User: Here is the target, ribosomal protein L5: MNILENYYKKVIRYDLLNKFFYNRIEDIPQLKKIVLNFGCKNFDIRNLSVSLLSLELITGQKGVLTKSKRANILLKIRKGNPVGCMVVLKKNKMYDFTFKLLIDVFPNLRDFRGIHVAKKLNMTSLSFTLTDLISFKELEKQFYLFSNLPPLNVTFVTNARSKKELLYLLNSFKLPLSA

And here is the starting design, a 63-residue minibinder: GDAEKLARVDEISPVNVAAFEIDLAAFIAQAEDDGMDEDEIDDRVFQHYTDFAAYLISLIQQV

Here is the predicted structure of the unmutated complex.
Amino acid sequence: MNILENYYKKVIRYDLLNKFFYNRIEDIPQLKKIVLNFGCKNFDIRNLSVSLLSLELITGQKGVLTKSKRANILLKIRKGNPVGCMVVLKKNKMYDFTFKLLIDVFPNLRDFRGIHVAKKLNMTSLSFTLTDLISFKELEKQFYLFSNLPPLNVTFVTNARSKKELLYLLNSFKLPLSA
Amino acid sequence: GDAEKLARVDEISPVNVAAFEIDLAAFIAQAEDDGMDEDEIDDRVFQHYTDFAAYLISLIQQV
């Protein structure tokens, strides 16, 4: 059983009901998925493979390479060439990763001042970037392999219908949001 | 200890990547000569990269 999922069901959901009005149980804000993404235009296949492996190690789920959307003749980038990698986490893996961020990753980040909340925030999602990926214990074991990873983009996707609901939900999960 | 692991990572990368790039270039040249559809070539190229990434990961994890 996931501790964070249980906390959502028994505490956060009722806090949302007390704070906001909802006609249907499916309208109550919840986490839908987490998207992890590496993107880089100067990838070689070695760096892509290491990045893809790192995603699998930190999430417990196999990721996929991402395609270039355009050929670029000057850069010799064919449309089929990979330009990054990603993984989408749902259900139990989503909550496991969130818990790992809260307990293992954020406390060990140097100079971390919280997740910046932009004024033009999407109503349904929050994105941020992690640059110090050695904070993941799974990567620390082989730091020589993972020391040059590109920044990791993390996106929490929800069913919130307003910025206020989104921020309340994410704060309820104890995500360290910063103005 | 770490010096030996670094030497193995280096050996995995240079030779295998060069061979992969040669094989990929040969595939593309042959597919273009055969008149293969450009979208099919792009999909096959992406699959070649996906397969090679899986192979590199398996080599890294053996160490």

Where do they meet?

Model: The binder's first helix touches target Ile45, Arg46 and Tyr144. Its second runs along the target helix spanning Ile45 to Leu53 and reaches loops carrying the positively charged Lys67, Arg78 and Lys79. All structures and outcomes here are computed predictions, assessed at the interface rather than measured. Each candidate is compared with the template, the best design so far.

User: Tighter or looser binding after F52V with Q61L?

Model: Neither, really, in the prediction, so the template stays. In the binder's second helix, the smaller Val52 still touches target Ile45, and Leu61 meets target Leu53 as glutamine does. The binder gains some packing elsewhere but loses Asp39's salt bridge to target Lys79, and these changes may cancel.

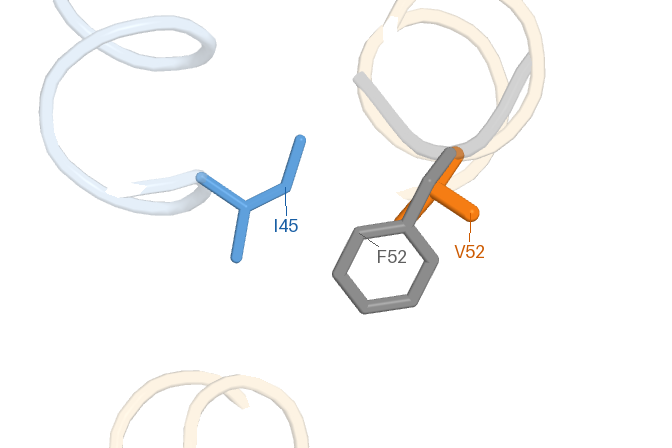
F52V beside target Ile45, with the old side chain gray, the new one orange and the target residue blue. Only one of the repeated predictions is pictured each time, with dashes for its possible hydrogen bonds; a bond that most other predictions lack is treated as absent in the text.

User: Does A29E push affinity up or down?

Model: Neither direction, as modelled. Binder position 29, in the first helix, has no lasting target contact as alanine or glutamate, so the added charge probably finds no partner.

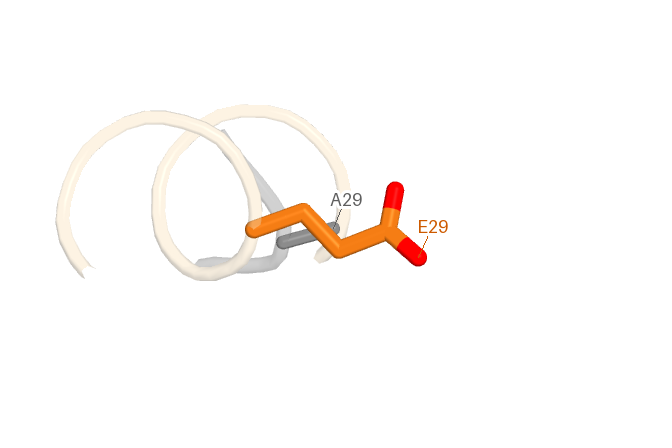
A29E, with no target residue near enough to draw.

User: Is the candidate with D42H and I60W predicted to bind more strongly?

Model: No, predicted binding is comparable. Binder Trp60 keeps isoleucine's contact with target Leu145 and spreads onto Arg46, Ser49 and Val50. Binder His42 hydrogen-bonds to the backbone of target Lys79, but the salt bridges from binder Asp42 and Glu38 to target Arg78 disappear. Broader packing may just offset the lost charge pairing.

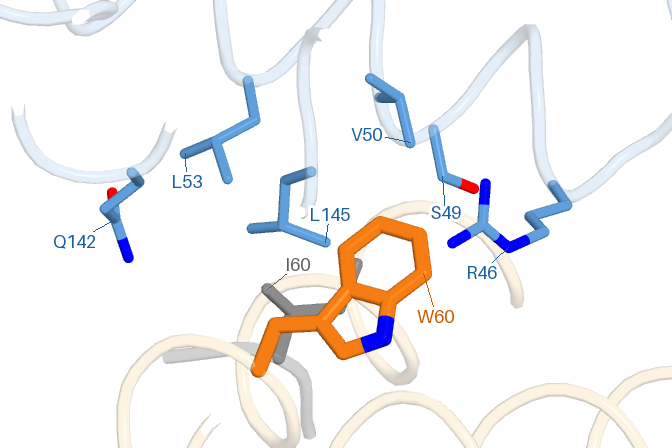
I60W among target Arg46, Ser49, Val50, Leu53, Gln142 and Leu145.

User: Do Y49M and A53R give the target a stronger partner than the template?

Model: No, a far weaker one is predicted, with no reliable placement on the target. In the template's second helix, Tyr49 rests against target Ile45, Asn81 and Pro82, while binder Ala53 grazes a largely nonpolar patch. Losing the ring or crowding that patch with a long, charged arginine could each be responsible.

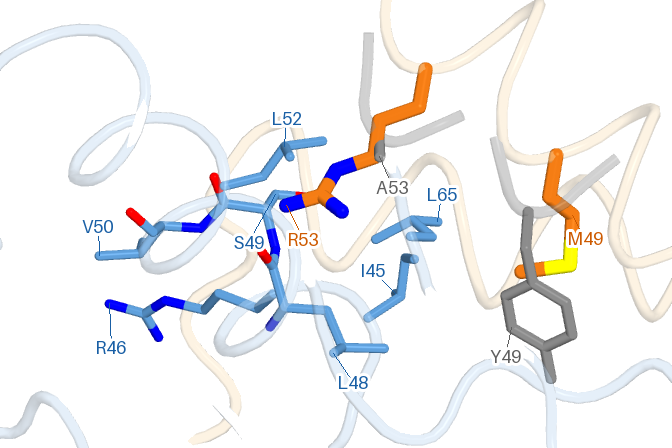
Y49M and A53R laid onto the template's pose, with target Ile45, Ser49, Leu52 and Leu65 among the residues drawn.

User: Categorise I41V with V45D: affinity-enhancing, affinity-reducing or affinity-neutral.

Model: Strongly affinity-reducing, by prediction, and the binding arrangement becomes uncertain. Binder Ile41 and Val45 only brush the target loop around Arg78. Aspartate might seem suited to that basic loop, but partly burying a charge near target Gly80 could be costly. Neither mutation is tested alone.

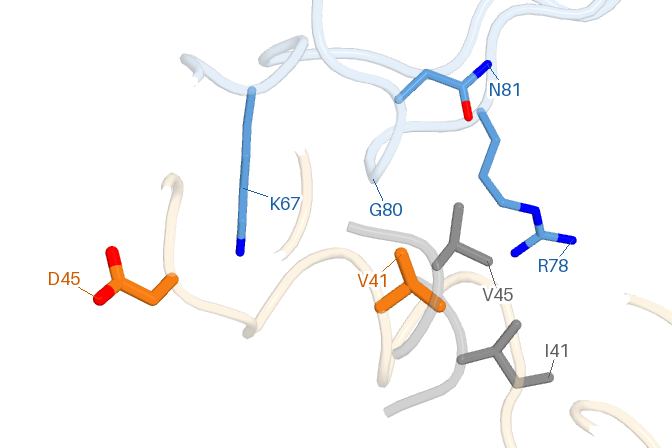
I41V and V45D laid onto the template's pose, near target Lys67, Arg78, Gly80 and Asn81.

User: Tighter or looser after I41Y with Y49S?

Model: Far looser, as computed, with no dependable bound structure. Serine is probably too short to replace binder Tyr49 against target Ile45, Asn81 and Pro82. The bulkier binder Tyr41, at a position bordering target Arg78, may also contribute.

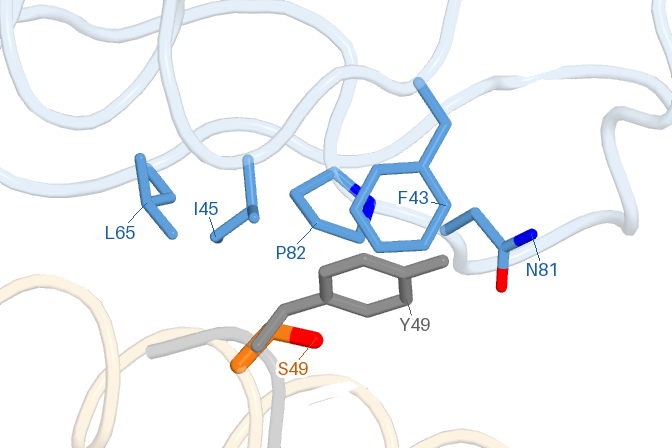
Y49S with target Phe43, Ile45, Leu65, Asn81 and Pro82.

User: Do V9Q and I60L move affinity up or down?

Model: Neither way, the prediction suggests. Binder position 9 only skims target Leu145 as valine or glutamine. Binder position 60 shifts from target Leu145 to Leu53, apparently trading one hydrophobic contact for a similar one.

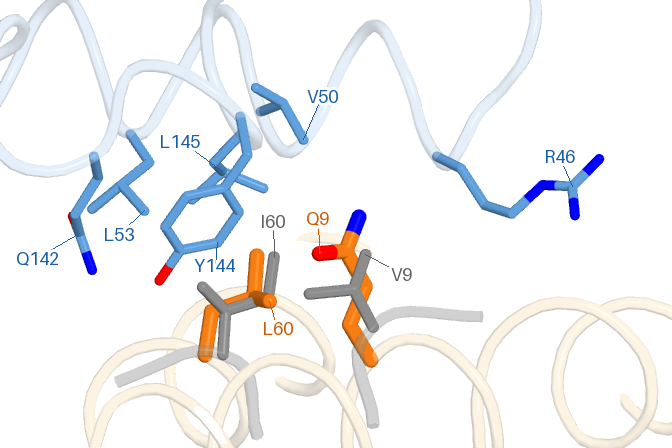
I60L and V9Q near target residues including Arg46, Leu53, Tyr144 and Leu145.

User: Is the candidate with V17I and Y55K expected to bind more strongly?

Model: Yes, it is predicted to bind far more strongly, and it becomes the template, carrying both mutations forward. In the binder's first helix, Ile17 meets target Ile45 as valine does, and its extra carbon may give a snugger hydrophobic fit, although binder Leu56 eases off that same residue. Binder position 55 makes no stable target contact before or after. The contacts don't explain so large a gain, and neither mutation can take sole credit.

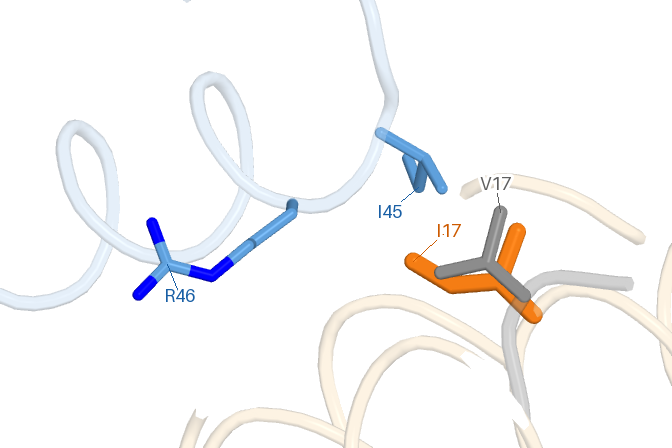
V17I beside target Ile45 and Arg46.

User: Do E32H and F52Y make a stronger partner than this new template?

Model: No, a much weaker one, as modelled. Binder Glu32 forms a salt bridge with target Arg78, which the mostly uncharged histidine hardly reaches. Binder Tyr52 keeps phenylalanine's contact with target Ile45 but brings a polar hydroxyl toward a nonpolar surface. Some packing on target Tyr144 and Leu145 also goes. Either mutation could be the cause.

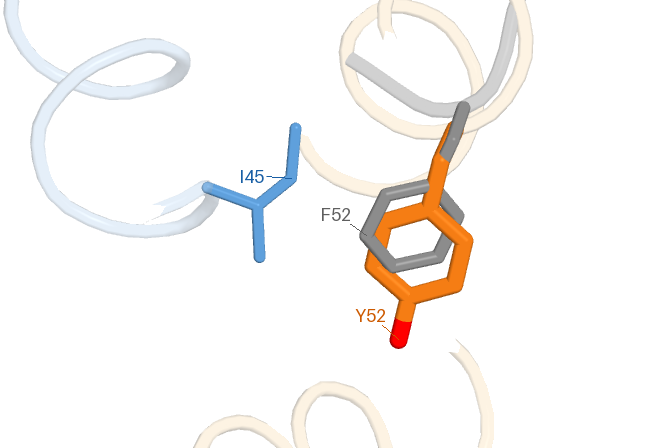
F52Y beside target Ile45.

User: Is H48R affinity-enhancing, affinity-reducing or affinity-neutral?

Model: Affinity-neutral, by prediction, so it is not kept. Neither histidine nor arginine at this position in the binder's second helix engages the target consistently, which likely explains the indifference.

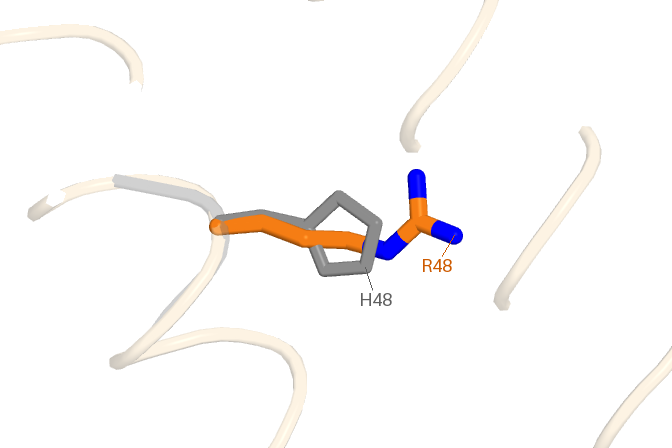
H48R, with no target residue within drawing range.

User: Tighter or looser with D43K and Y49R?

Model: Much looser binding is predicted, and the binder cannot be placed with confidence. D43K puts a positive charge where the binder has a salt bridge to target Lys67, and Y49R replaces the ring lying against target Ile45 and Pro82 with another positive charge. Repulsion from the basic loops and lost packing are both plausible.

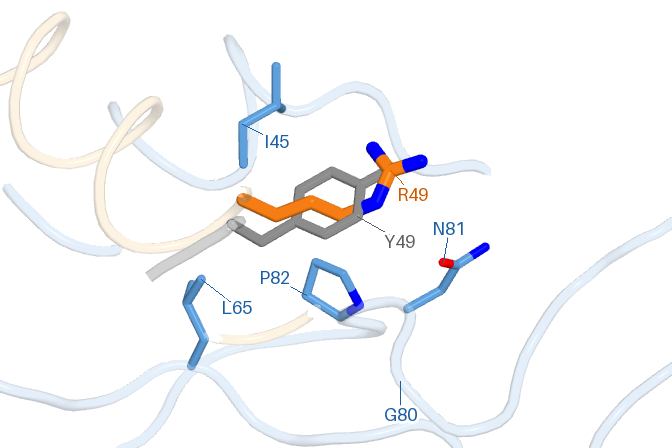
Y49R laid onto the template's pose, near target Ile45, Leu65, Gly80, Asn81 and Pro82.

User: Which way does L56V push affinity?

Model: Sharply down, in the prediction. Binder Leu56 lightly touches target Ile45, Arg46 and Ser49. Valine settles against target Ser49, while binder Gln61 loses its contact with target Leu53. That hardly accounts for the size of the drop, but valine branches close to the backbone and suits helices less well, so it may disturb the second helix.

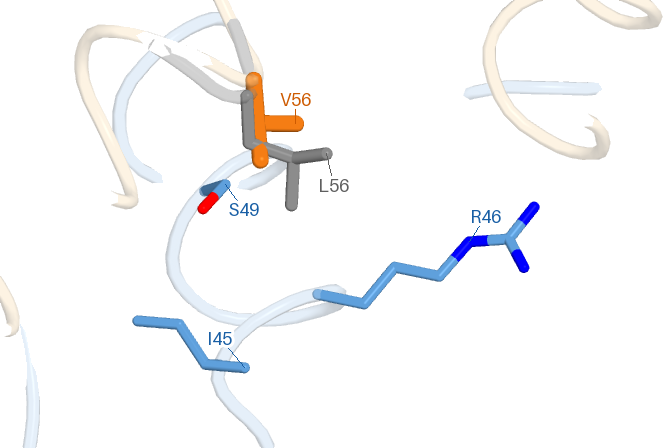
L56V with target Ile45, Arg46 and Ser49.

User: Is the candidate with S13D and E32W predicted to bind more strongly?

Model: No, it is predicted to bind far more weakly. Binder Asp13 keeps serine's contact with target Arg46 and adds a salt bridge. Binder Trp32, however, gives up glutamate's bridge to target Arg78 and finds no steady partner, and contacts with target Tyr144 and Asn81 are lost elsewhere. Both candidates that replace Glu32 fare badly, which suggests its charge matters, though each carries another mutation.

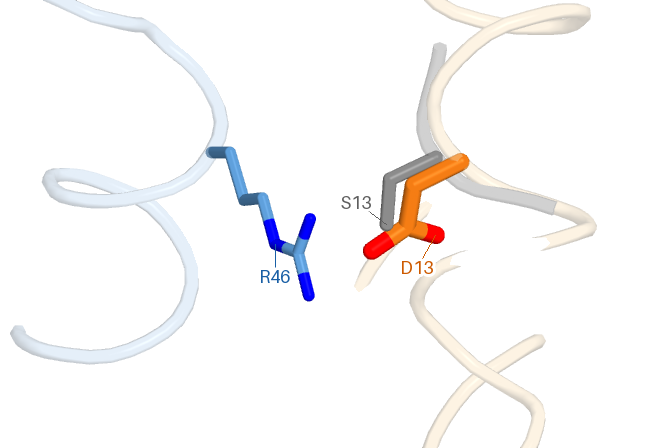
S13D beside target Arg46.

User: Does Y49Q alone give the target a stronger partner?

Model: No, the computed partner is far weaker and has no trustworthy pose. This isolates binder Tyr49. Flexible, polar glutamine presumably cannot supply the broad, flat surface that tyrosine presents to target Ile45, Asn81 and Pro82. That also fits the candidates with methionine, serine or arginine here.

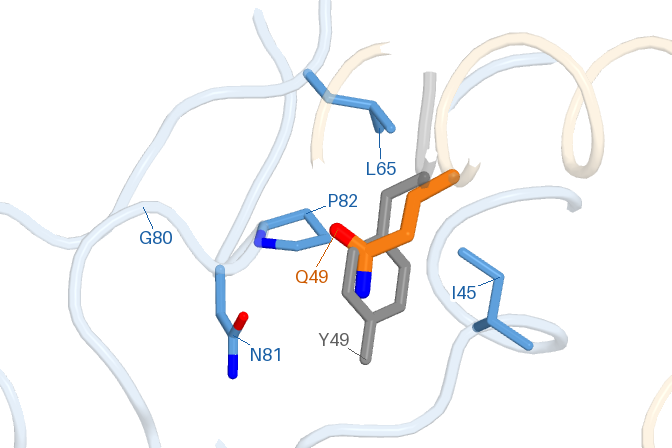
Y49Q laid onto the template's pose, among target Ile45, Leu65, Gly80, Asn81 and Pro82.

User: Categorise V9E with F52V: does it enhance affinity, reduce it or leave it alone?

Model: It greatly reduces predicted affinity. Binder Val9 grazes target Arg46 and Leu145, whereas glutamate holds no contact, and binder Asp2, Lys5 and Leu6 all come away from target Tyr144. Binder Val52 still meets target Ile45. Since F52V is tolerated alongside Q61L, V9E is the likelier cause, though that comparison involves the earlier template.

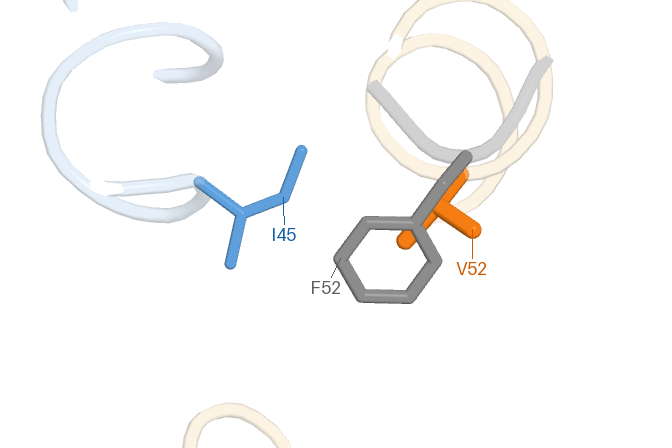
F52V next to target Ile45.

User: Tighter or looser after L6K with D39N?

Model: Neither, as modelled, and the template stays. Binder Lys6 lies against target Tyr144 as leucine does, probably using the hydrocarbon part of its side chain. Binder Asp39 scarcely reaches target Lys79 in this template, so little seems lost when asparagine lets go.

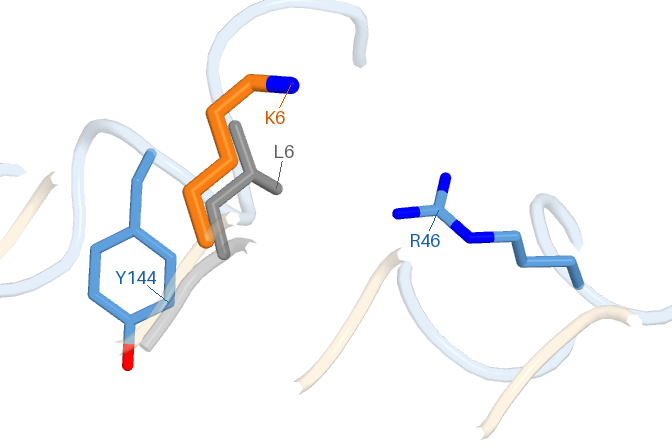
L6K with target Arg46 and Tyr144.

User: Does P14D send affinity up or down?

Model: Up, according to the prediction, and this candidate becomes the template. Neither proline nor aspartate at binder position 14 steadily touches the target, but binder Val9 now packs against target Leu145. The benefit is probably indirect: removing proline may regularise the first helix, and a negative charge may suit the positively charged site.

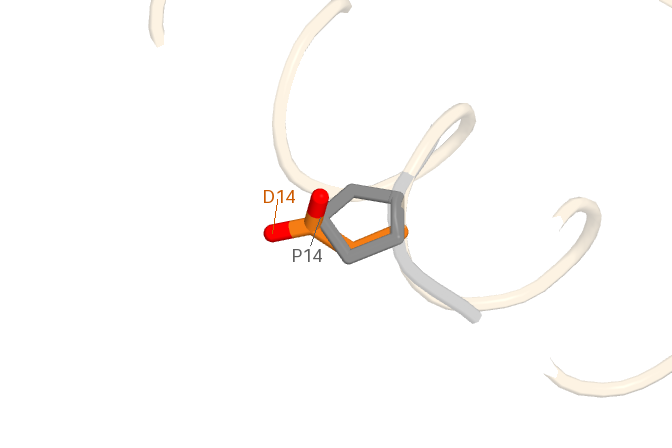
P14D, with no target residue close enough to show.

User: Which design is best overall?

Model: The one carrying P14D, V17I and Y55K: GDAEKLARVDEISDVNIAAFEIDLAAFIAQAEDDGMDEDEIDDRVFQHYTDFAAKLISLIQQV

It is predicted to bind far better than the starting design, with a confidently modelled interface.

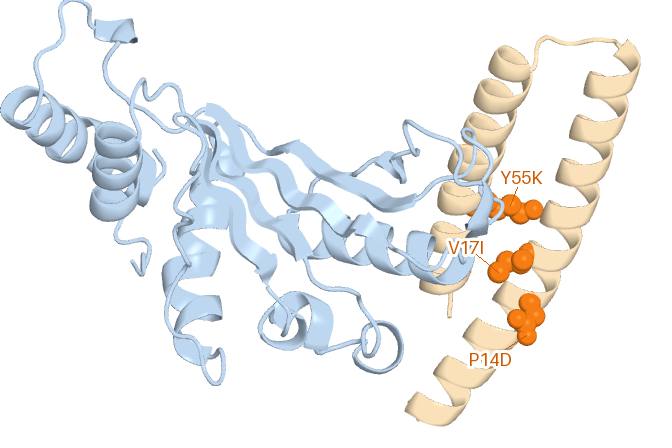
The final complex, with the target pale blue, the binder pale orange and the side chains changed by P14D, V17I and Y55K as orange spheres.

User: What does this target want from a binder?

Model: The predictions favor a hydrophobic centre around target Ile45, made by binder Ile17, Phe52 and, most clearly, the aromatic Tyr49. Binder Phe46 lies against target Leu65 to Lys67, Gly80 and Pro82, and binder Ile57 against target Ser49, Leu52 and Leu53, though neither position is varied. Binder Leu6, Val9 and Ile60 extend the packing to target Tyr144 and Leu145, with some latitude in side chain.

Around that centre they favor acids facing the target's basic residues: binder Asp10 with target Arg46, binder Glu38 and Asp42 with target Arg78, and binder Asp43 with target Lys67. Binder Glu32 seems worth keeping, although its bridge is absent from the final model. Away from direct contact, they favor binder Asp14 over proline, and Lys55 as tested together with Ile17.

On the binder, they argue against losing the ring at 49 or putting valine at 56. Less certainly, because the mutations come paired, they also disfavor acids at 9 and 45, lysine at 43, tyrosine at 52 and arginine at 53.